Client: The target is an NlpC/P60 domain-containing protein from Curtobacterium.

Target sequence: MAPAPSSPSKAAGAISYARGQLGEAYVLGGAGPTTWDCSGLVMMAYSSQGIATGGHNVVWQYNYFKSIGRLVPLSQRQPGDILFYSSNGTASGAYHDSIVTSYGTMVEAARPGVGVVERAIWLPNQLMPYVARPSGSL

Starting nanobody, numbered sequentially: QVQLVESGGGLVQPGGSLRLSCVDSRSSLNILYRNWYRQAPGKERELVAALNGGGIAQYADSVKGRFTISRDNAKNTVYLQMRDLKPEDTAVYYCNLVSLDYGGVTPWGQGTQVTVSS

Backbone model:
């Protein structure tokens, strides 16, 4: 069950968790405590808030939020939303995700050698047209 | 040719085993995931197993402990070893590859039918 929206928002808690991991290494399969991959960071950030994300895999995360009606258009994204990158615009081509920290920024476990960073949202041509909103974003 | 070719399906009794194979004669570097999906009649395709570029396997809850994904790099073949098969595993099984970077995803092949029938 998705928690009811509250004040303060669960989205802020997930962002704070992800920011707590800044500078830590990217390792495929990582879900903490000191190494991360993209979906591992997303999963654990929301797990810290008691919110399920569908598992430790980008495809499972996208499809989970789709199944519970939590996808919103990319242009309406807000802090805490999950961005998805896909090579073909569909879930089966999804390869990366991140947590929105502002309309133009995100926190992500980026790739080997880069690790967990907060940065401008990039590669707009590969963003899926929907973000996931795991909780009632405020 | 960019499609992957699945094989190894068949009709088995509950509790039986099958090993599916997926051959990619055009190997690609920088693979993020090597995946097995399945699609039962009237349902969406679902991801059941993924093997990342680092050799870590991930599974849907419905198949954990029963399915094993693996790869033979010399043969460019990904396997799905299925044990303790159940009627709910009946589906067409598909493989695909997803690149690590901006990448591509391989298009769907014809798949291989697995039928588990008492």
């Amino acid at each position: 069950m998705a928690p009811a929206p509250s004040s303060p928002s669960k989205a802020a808690g997930a962002i704070s968790y992800a920011r707590g991991q800044l500078g830590e290494a990217y390792v495929l399969g990582g879900a903490g405590p000191t190494t991360w991959d993209c979906s591992g960071l997303v999963m654990m950030a929301y797990s810290s808030q008691g919110i399920a994300t569908g598992g430790h895999n980008v495809v499972w995360q996208y499809n989970y939020f789709k199944s519970i009606g939590r996808l919103v258009p990319l242009s309406q994204r807000q802090p805490g939303d999950i961005l998805f990158y896909s090579s073909n615009g569909t879930a089966s081509g999804a390869y990366h995700d991140s947590i929105v920290t502002s309309y133009g920024t995100m926190v992500e476990a980026a790739r080997p050698g880069v690790g967990v960073v907060e940065r401008a949202i990039w590669l707009p041509n590969q963003l899926m047209p929907y973000v996931a909103r795991p909780s009632g974003s405020l | 040719q960019v499609q992957l070719v699945e094989s190894g399906g068949g009709l088995v009794q509950p509790g039986g085993s099958l090993r599916l194979s997926c051959v990619d004669s055009r190997s690609s570097l920088n693979i993020l995931y090597r995946n097995w999906y399945r699609q039962a009649p009237g349902k969406e395709r679902e991801l059941v197993a993924a093997l990342n570029g680092g050799g870590i396997a991930q599974y849907a809850d419905s198949v954990k402990g029963r399915f094993t994904i693996s790869r033979d790099n010399a043969k460019n073949t990904v396997y799905l070893q299925m044990r303790d098969l159940k009627p709910e595993d009946t589906a067409v099984y598909y493989c695909n590859l997803v690149s690590l970077d901006y990448g591509g995803v391989t298009p769907w092949g014809q798949g291989t039918q697995v039928t588990v029938s008492s």

Consultant: All structures here are computed, and each swap's effect is inferred from those predictions rather than measured.

Client: What happens with S99L and G104D, both in the binder's CDR3?

Consultant: The pair is predicted to weaken binding. Binder S99 has no steady contact, and G104 only grazes target S87. With the swaps, the nanobody cannot be placed reliably, and neither can be singled out. The starting design remains the incumbent.

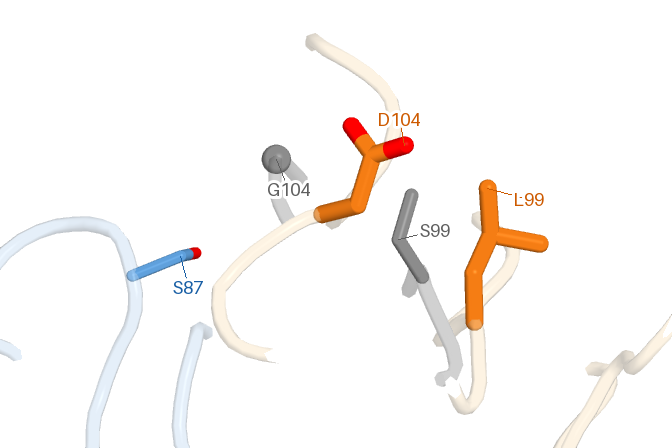
Binder swaps G104D and S99L with target S87, showing old side chains in gray, new ones in orange and target residues in blue. Throughout, dashed lines are the polar contacts of just the one model drawn; the text goes by what most predictions agree on, which may be fewer bonds.

Client: And G104H on its own?

Consultant: That is expected to help. Histidine brushes target S87 just as glycine does, so the contacts don't explain the gain. The position evidently has room for a ring, and this candidate becomes the incumbent.

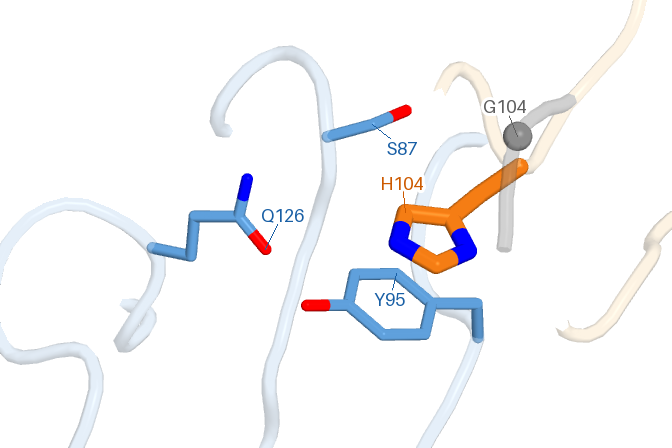
Binder G104H with target S87, Y95 and Q126.

Client: What about Y33D in CDR1 with A50S in CDR2?

Consultant: The predicted effect is strongly negative. Binder Y33 hydrogen-bonds to target S39 and the backbone of V58, while packing against N57 and V58. Binder A50 rests on target W60. Aspartate lacks tyrosine's reach and ring, and serine makes a nonpolar contact polar. Either could explain why no dependable pose emerges, and both are dropped.

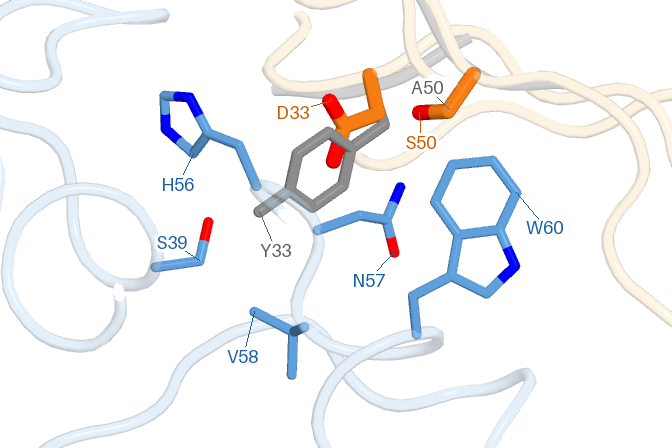
Binder Y33D and A50S with target S39, H56, N57, V58 and W60.

Client: How does Y59S, in CDR2, fare?

Consultant: Predicted binding is essentially unchanged. Tyrosine and serine alike only skim target W60, which suggests the ring contributes little here. The incumbent stays as it is.

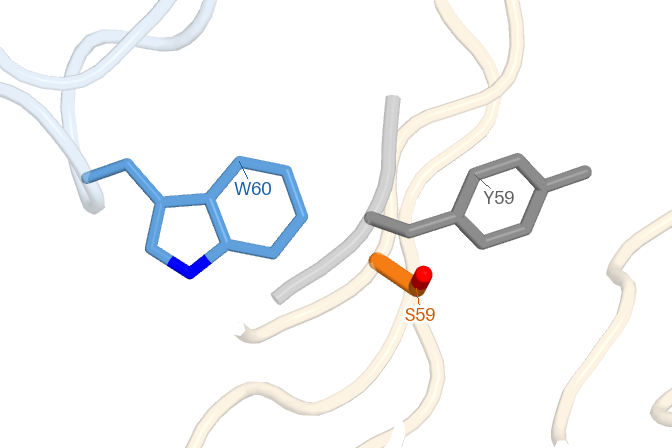
Binder Y59S with target W60.

Client: Suppose Y59S comes together with G53A, also in CDR2.

Consultant: That candidate is predicted to strengthen binding. Binder G53 makes only glancing contact with target L28 and G29, whereas alanine packs against L28. Binder N52 also gains hydrogen bonds to target H56 and its backbone, while binder Q58 loses its bond to that backbone. S59 still just skims target W60.

Since Y59S alone is neutral, the gain probably comes from alanine's methyl group meeting the leucine. Both swaps carry forward.

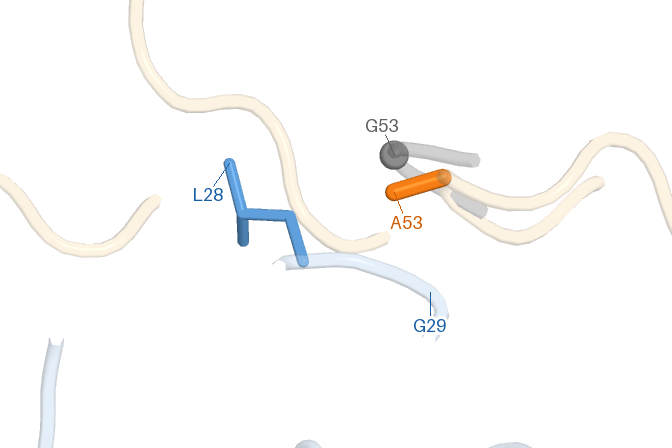
Binder G53A with target L28 and G29.

Client: What does G54D do, next door in the binder?

Consultant: Its predicted effect is positive. The glycine hardly reaches target G29, but aspartate packs against G29 and H56 and hydrogen-bonds to H56. A carboxylate is a natural partner for histidine, which plausibly explains the gain. Binder N52 trades a hydrogen bond to target H56 for one to N57, and binder L32 loses its packing on target D37. D54 joins the incumbent.

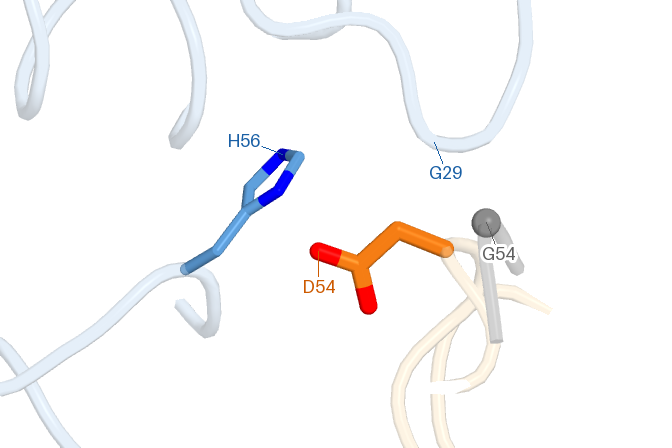
Binder G54D with target G29 and H56.

Client: And an aspartate in CDR3, V98D?

Consultant: It is expected to hurt badly. Binder V98 lies against target Y95, a nonpolar side chain on an aromatic ring. With aspartate, the modelled complex becomes uncertain, probably because a charge is costly to shield from water there. Valine stays.

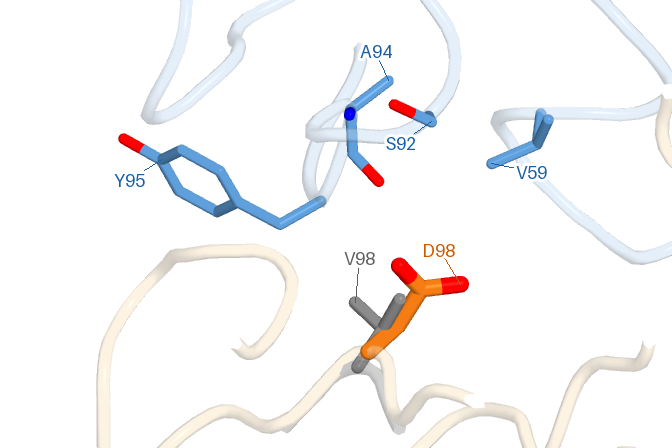
Binder V98D with target V59, S92, A94 and Y95.

Client: What about A53K in CDR2?

Consultant: Binding is predicted to weaken sharply, with no convincing placement of the nanobody. Binder A53 fits against target L28, and lysine is probably too long and too charged for that spot. The incumbent keeps alanine.

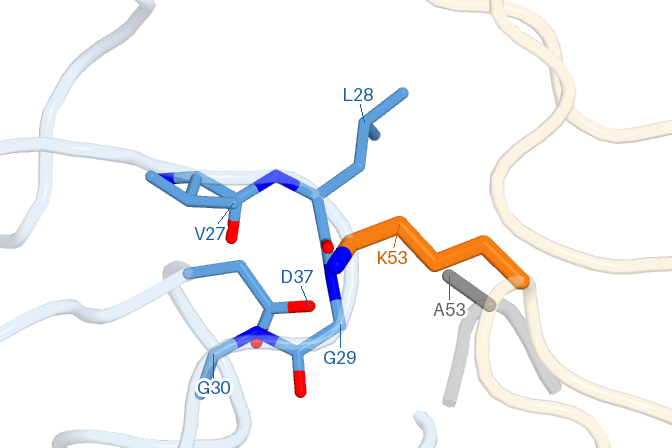
Binder A53K with target V27, L28, G29, G30 and D37.

Client: Then A53S, together with S59R?

Consultant: The predicted effect is heavily negative, and the pose is unresolved. Serine puts a hydroxyl where the binder's alanine meets target L28. Arginine adds bulk and charge where binder S59 lightly touches target W60. A dislike of polarity at 53 would fit the lysine result, but the arginine could equally be responsible. Neither is kept.

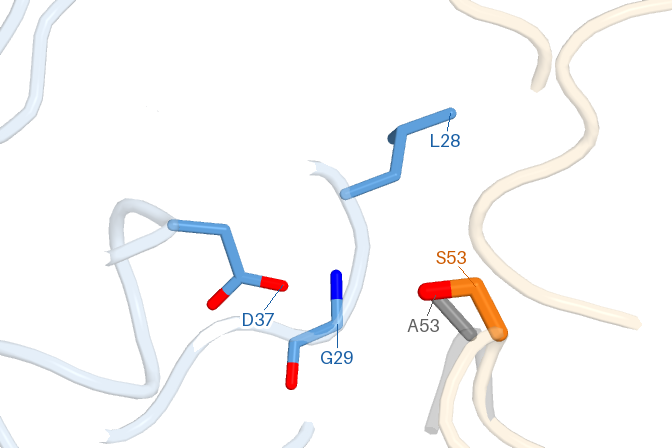
Binder A53S with target L28, G29 and D37.

Client: How about V105I in CDR3?

Consultant: That is expected to hurt a great deal. Binder V105 packs on target G93, and isoleucine keeps that contact and also reaches S87. Elsewhere, though, binder D54 stops packing against target H56. The extra bulk may shift the whole nanobody, although the contacts hardly account for so large a drop. Valine is retained.

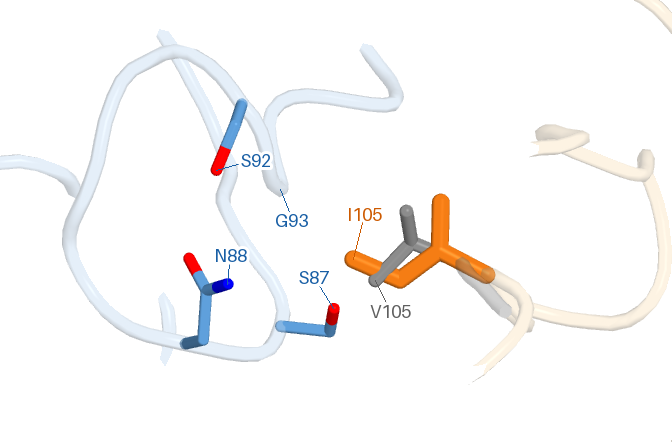
Binder V105I with target S87, N88, S92 and G93.

Client: What does Y33F do in CDR1?

Consultant: It is predicted to weaken binding severely, leaving no trustworthy pose. Phenylalanine keeps the ring that packs on target N57 and V58, but lacks the hydroxyl that can bond to S39 and the V58 backbone. As that is the only change, those hydrogen bonds look central. The loss of tyrosine could also be enough to explain the earlier Y33D and A50S result. Y33 stays.

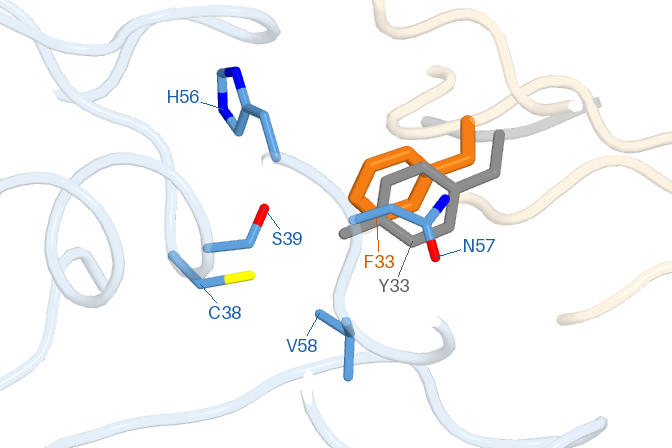
Binder Y33F with target C38, S39, H56, N57 and V58.

Client: And I31W, in the same loop?

Consultant: A large negative effect is predicted. Binder I31 only brushes target L28, so lost contact does little to explain why the docking becomes unreliable. Tryptophan may disturb the loop that carries binder L32 and Y33. The incumbent is unchanged.

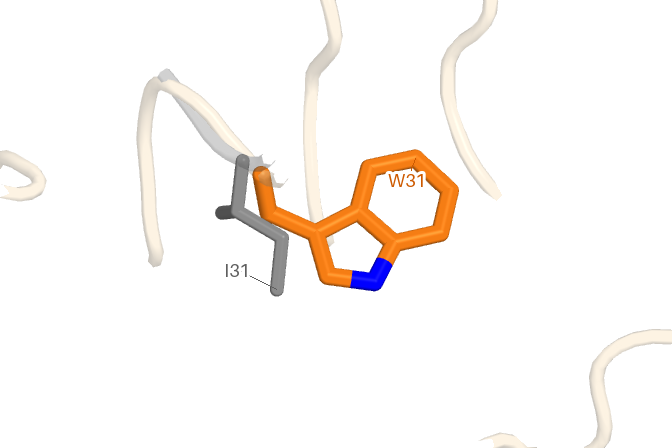
Close-up of binder I31W.

Client: What happens with D54L in CDR2?

Consultant: Expect it to hurt considerably, as no clear binding arrangement is predicted. Binder D54 packs on target G29 and H56 and hydrogen-bonds to H56. Leucine branches similarly but cannot make that bond. Since glycine is tolerated here, the trouble is probably nonpolar bulk in a polar spot as well as the missing bond. Aspartate stays.

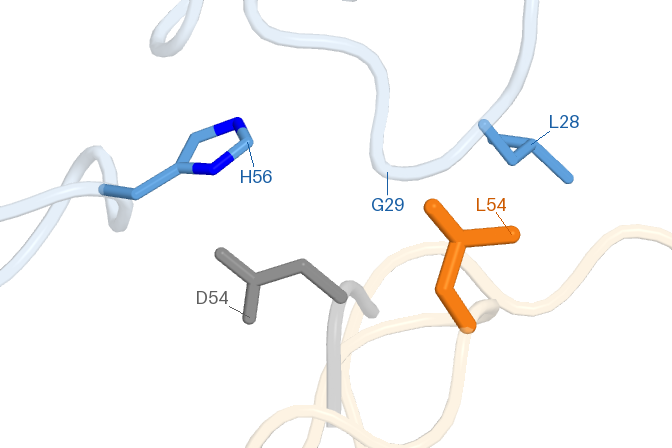
Binder D54L with target L28, G29 and H56.

Client: What about N30Q in CDR1 with L100E in CDR3?

Consultant: Together they are predicted to weaken binding greatly, and the nanobody finds no settled position. Binder N30 is at the fringe of target L28, while binder L100 packs among target Y26, L28 and P112. A charge in that hydrophobic patch is the likelier cause, though the two swaps aren't separated. Both are discarded.

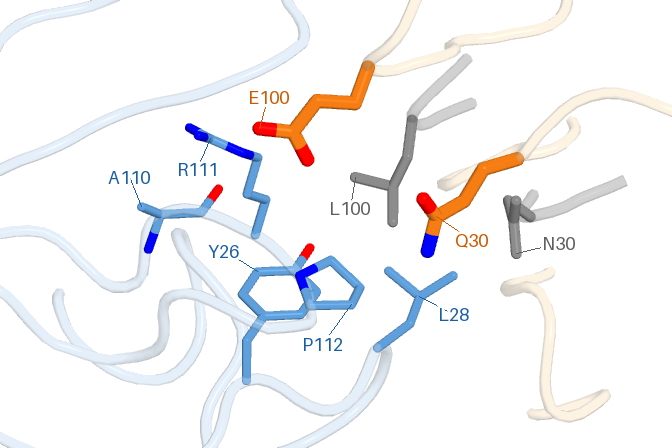
Binder L100E and N30Q with target Y26, L28, A110, R111 and P112.

Client: And N30T alone?

Consultant: That swap is expected to help. Threonine, like asparagine, only grazes target L28. Elsewhere, binder N35 gains a hydrogen bond to target W60, while binder Y37 and L100 lose packing on target S92 and L28, respectively. The benefit may come from a subtle resettling of CDR1, but the local contacts don't explain it. This candidate becomes the incumbent.

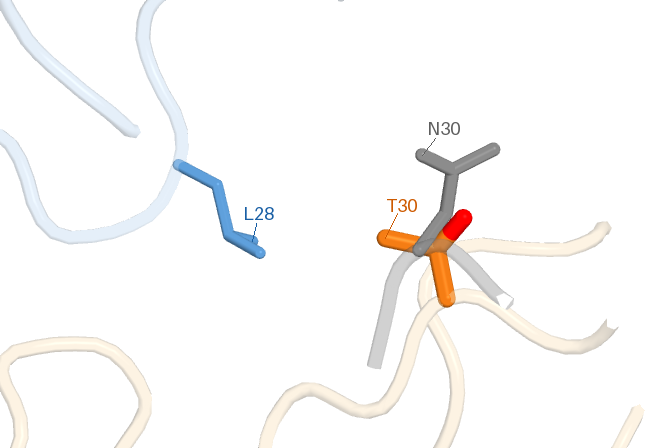
Binder N30T with target L28.

Client: Which design is best overall?

Consultant: The incumbent, carrying N30T, G53A, G54D, Y59S and G104H. It is predicted to bind much more strongly than the start, and its modelled interface is confident.

Final sequence: QVQLVESGGGLVQPGGSLRLSCVDSRSSLTILYRNWYRQAPGKERELVAALNADGIAQSADSVKGRFTISRDNAKNTVYLQMRDLKPEDTAVYYCNLVSLDYGHVTPWGQGTQVTVSS

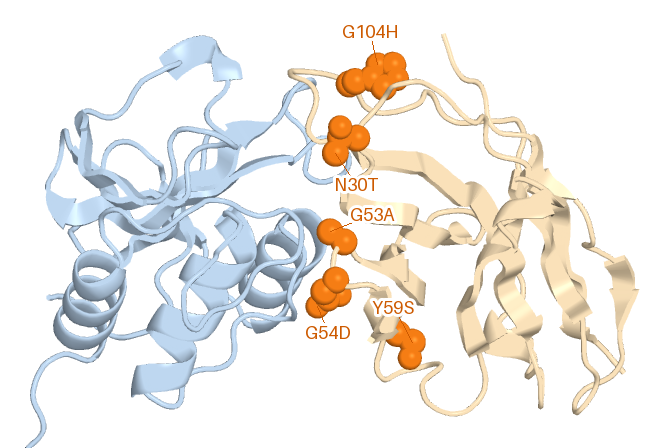
The whole final complex, with the target in pale blue, the binder in pale orange and side chains that differ from the start as orange spheres.

Client: So what does this target want from a binder?

Consultant: The predictions favor precise polar contacts around target S39 and H56 to V58. Binder 33 wants tyrosine, with its hydroxyl, and binder 54 does best with aspartate facing target H56. Binder N35 and N52 add hydrogen bonds to target N57.

Around these, the predictions favor nonpolar side chains of modest size: binder A53 against target L28, V98 against target Y95, and V105 against target G93. Binder L100 on target Y26 and P112 probably belongs with them. Target W60 is covered by binder L47, A50 and Q58, while binder L32, Y102 and W108 meet target L28, Q126 and S92, respectively, though none of these is varied alone. At the binder's edge, T30 and H104 are favored for unclear reasons, and position 59 accepts tyrosine or serine.

The predictions argue against removing the hydroxyl at binder 33, placing lysine at 53 or aspartate at 98, and putting leucine at 54. They also disfavor extra bulk at 31 and 105, where even the step from valine to isoleucine is expected to be costly.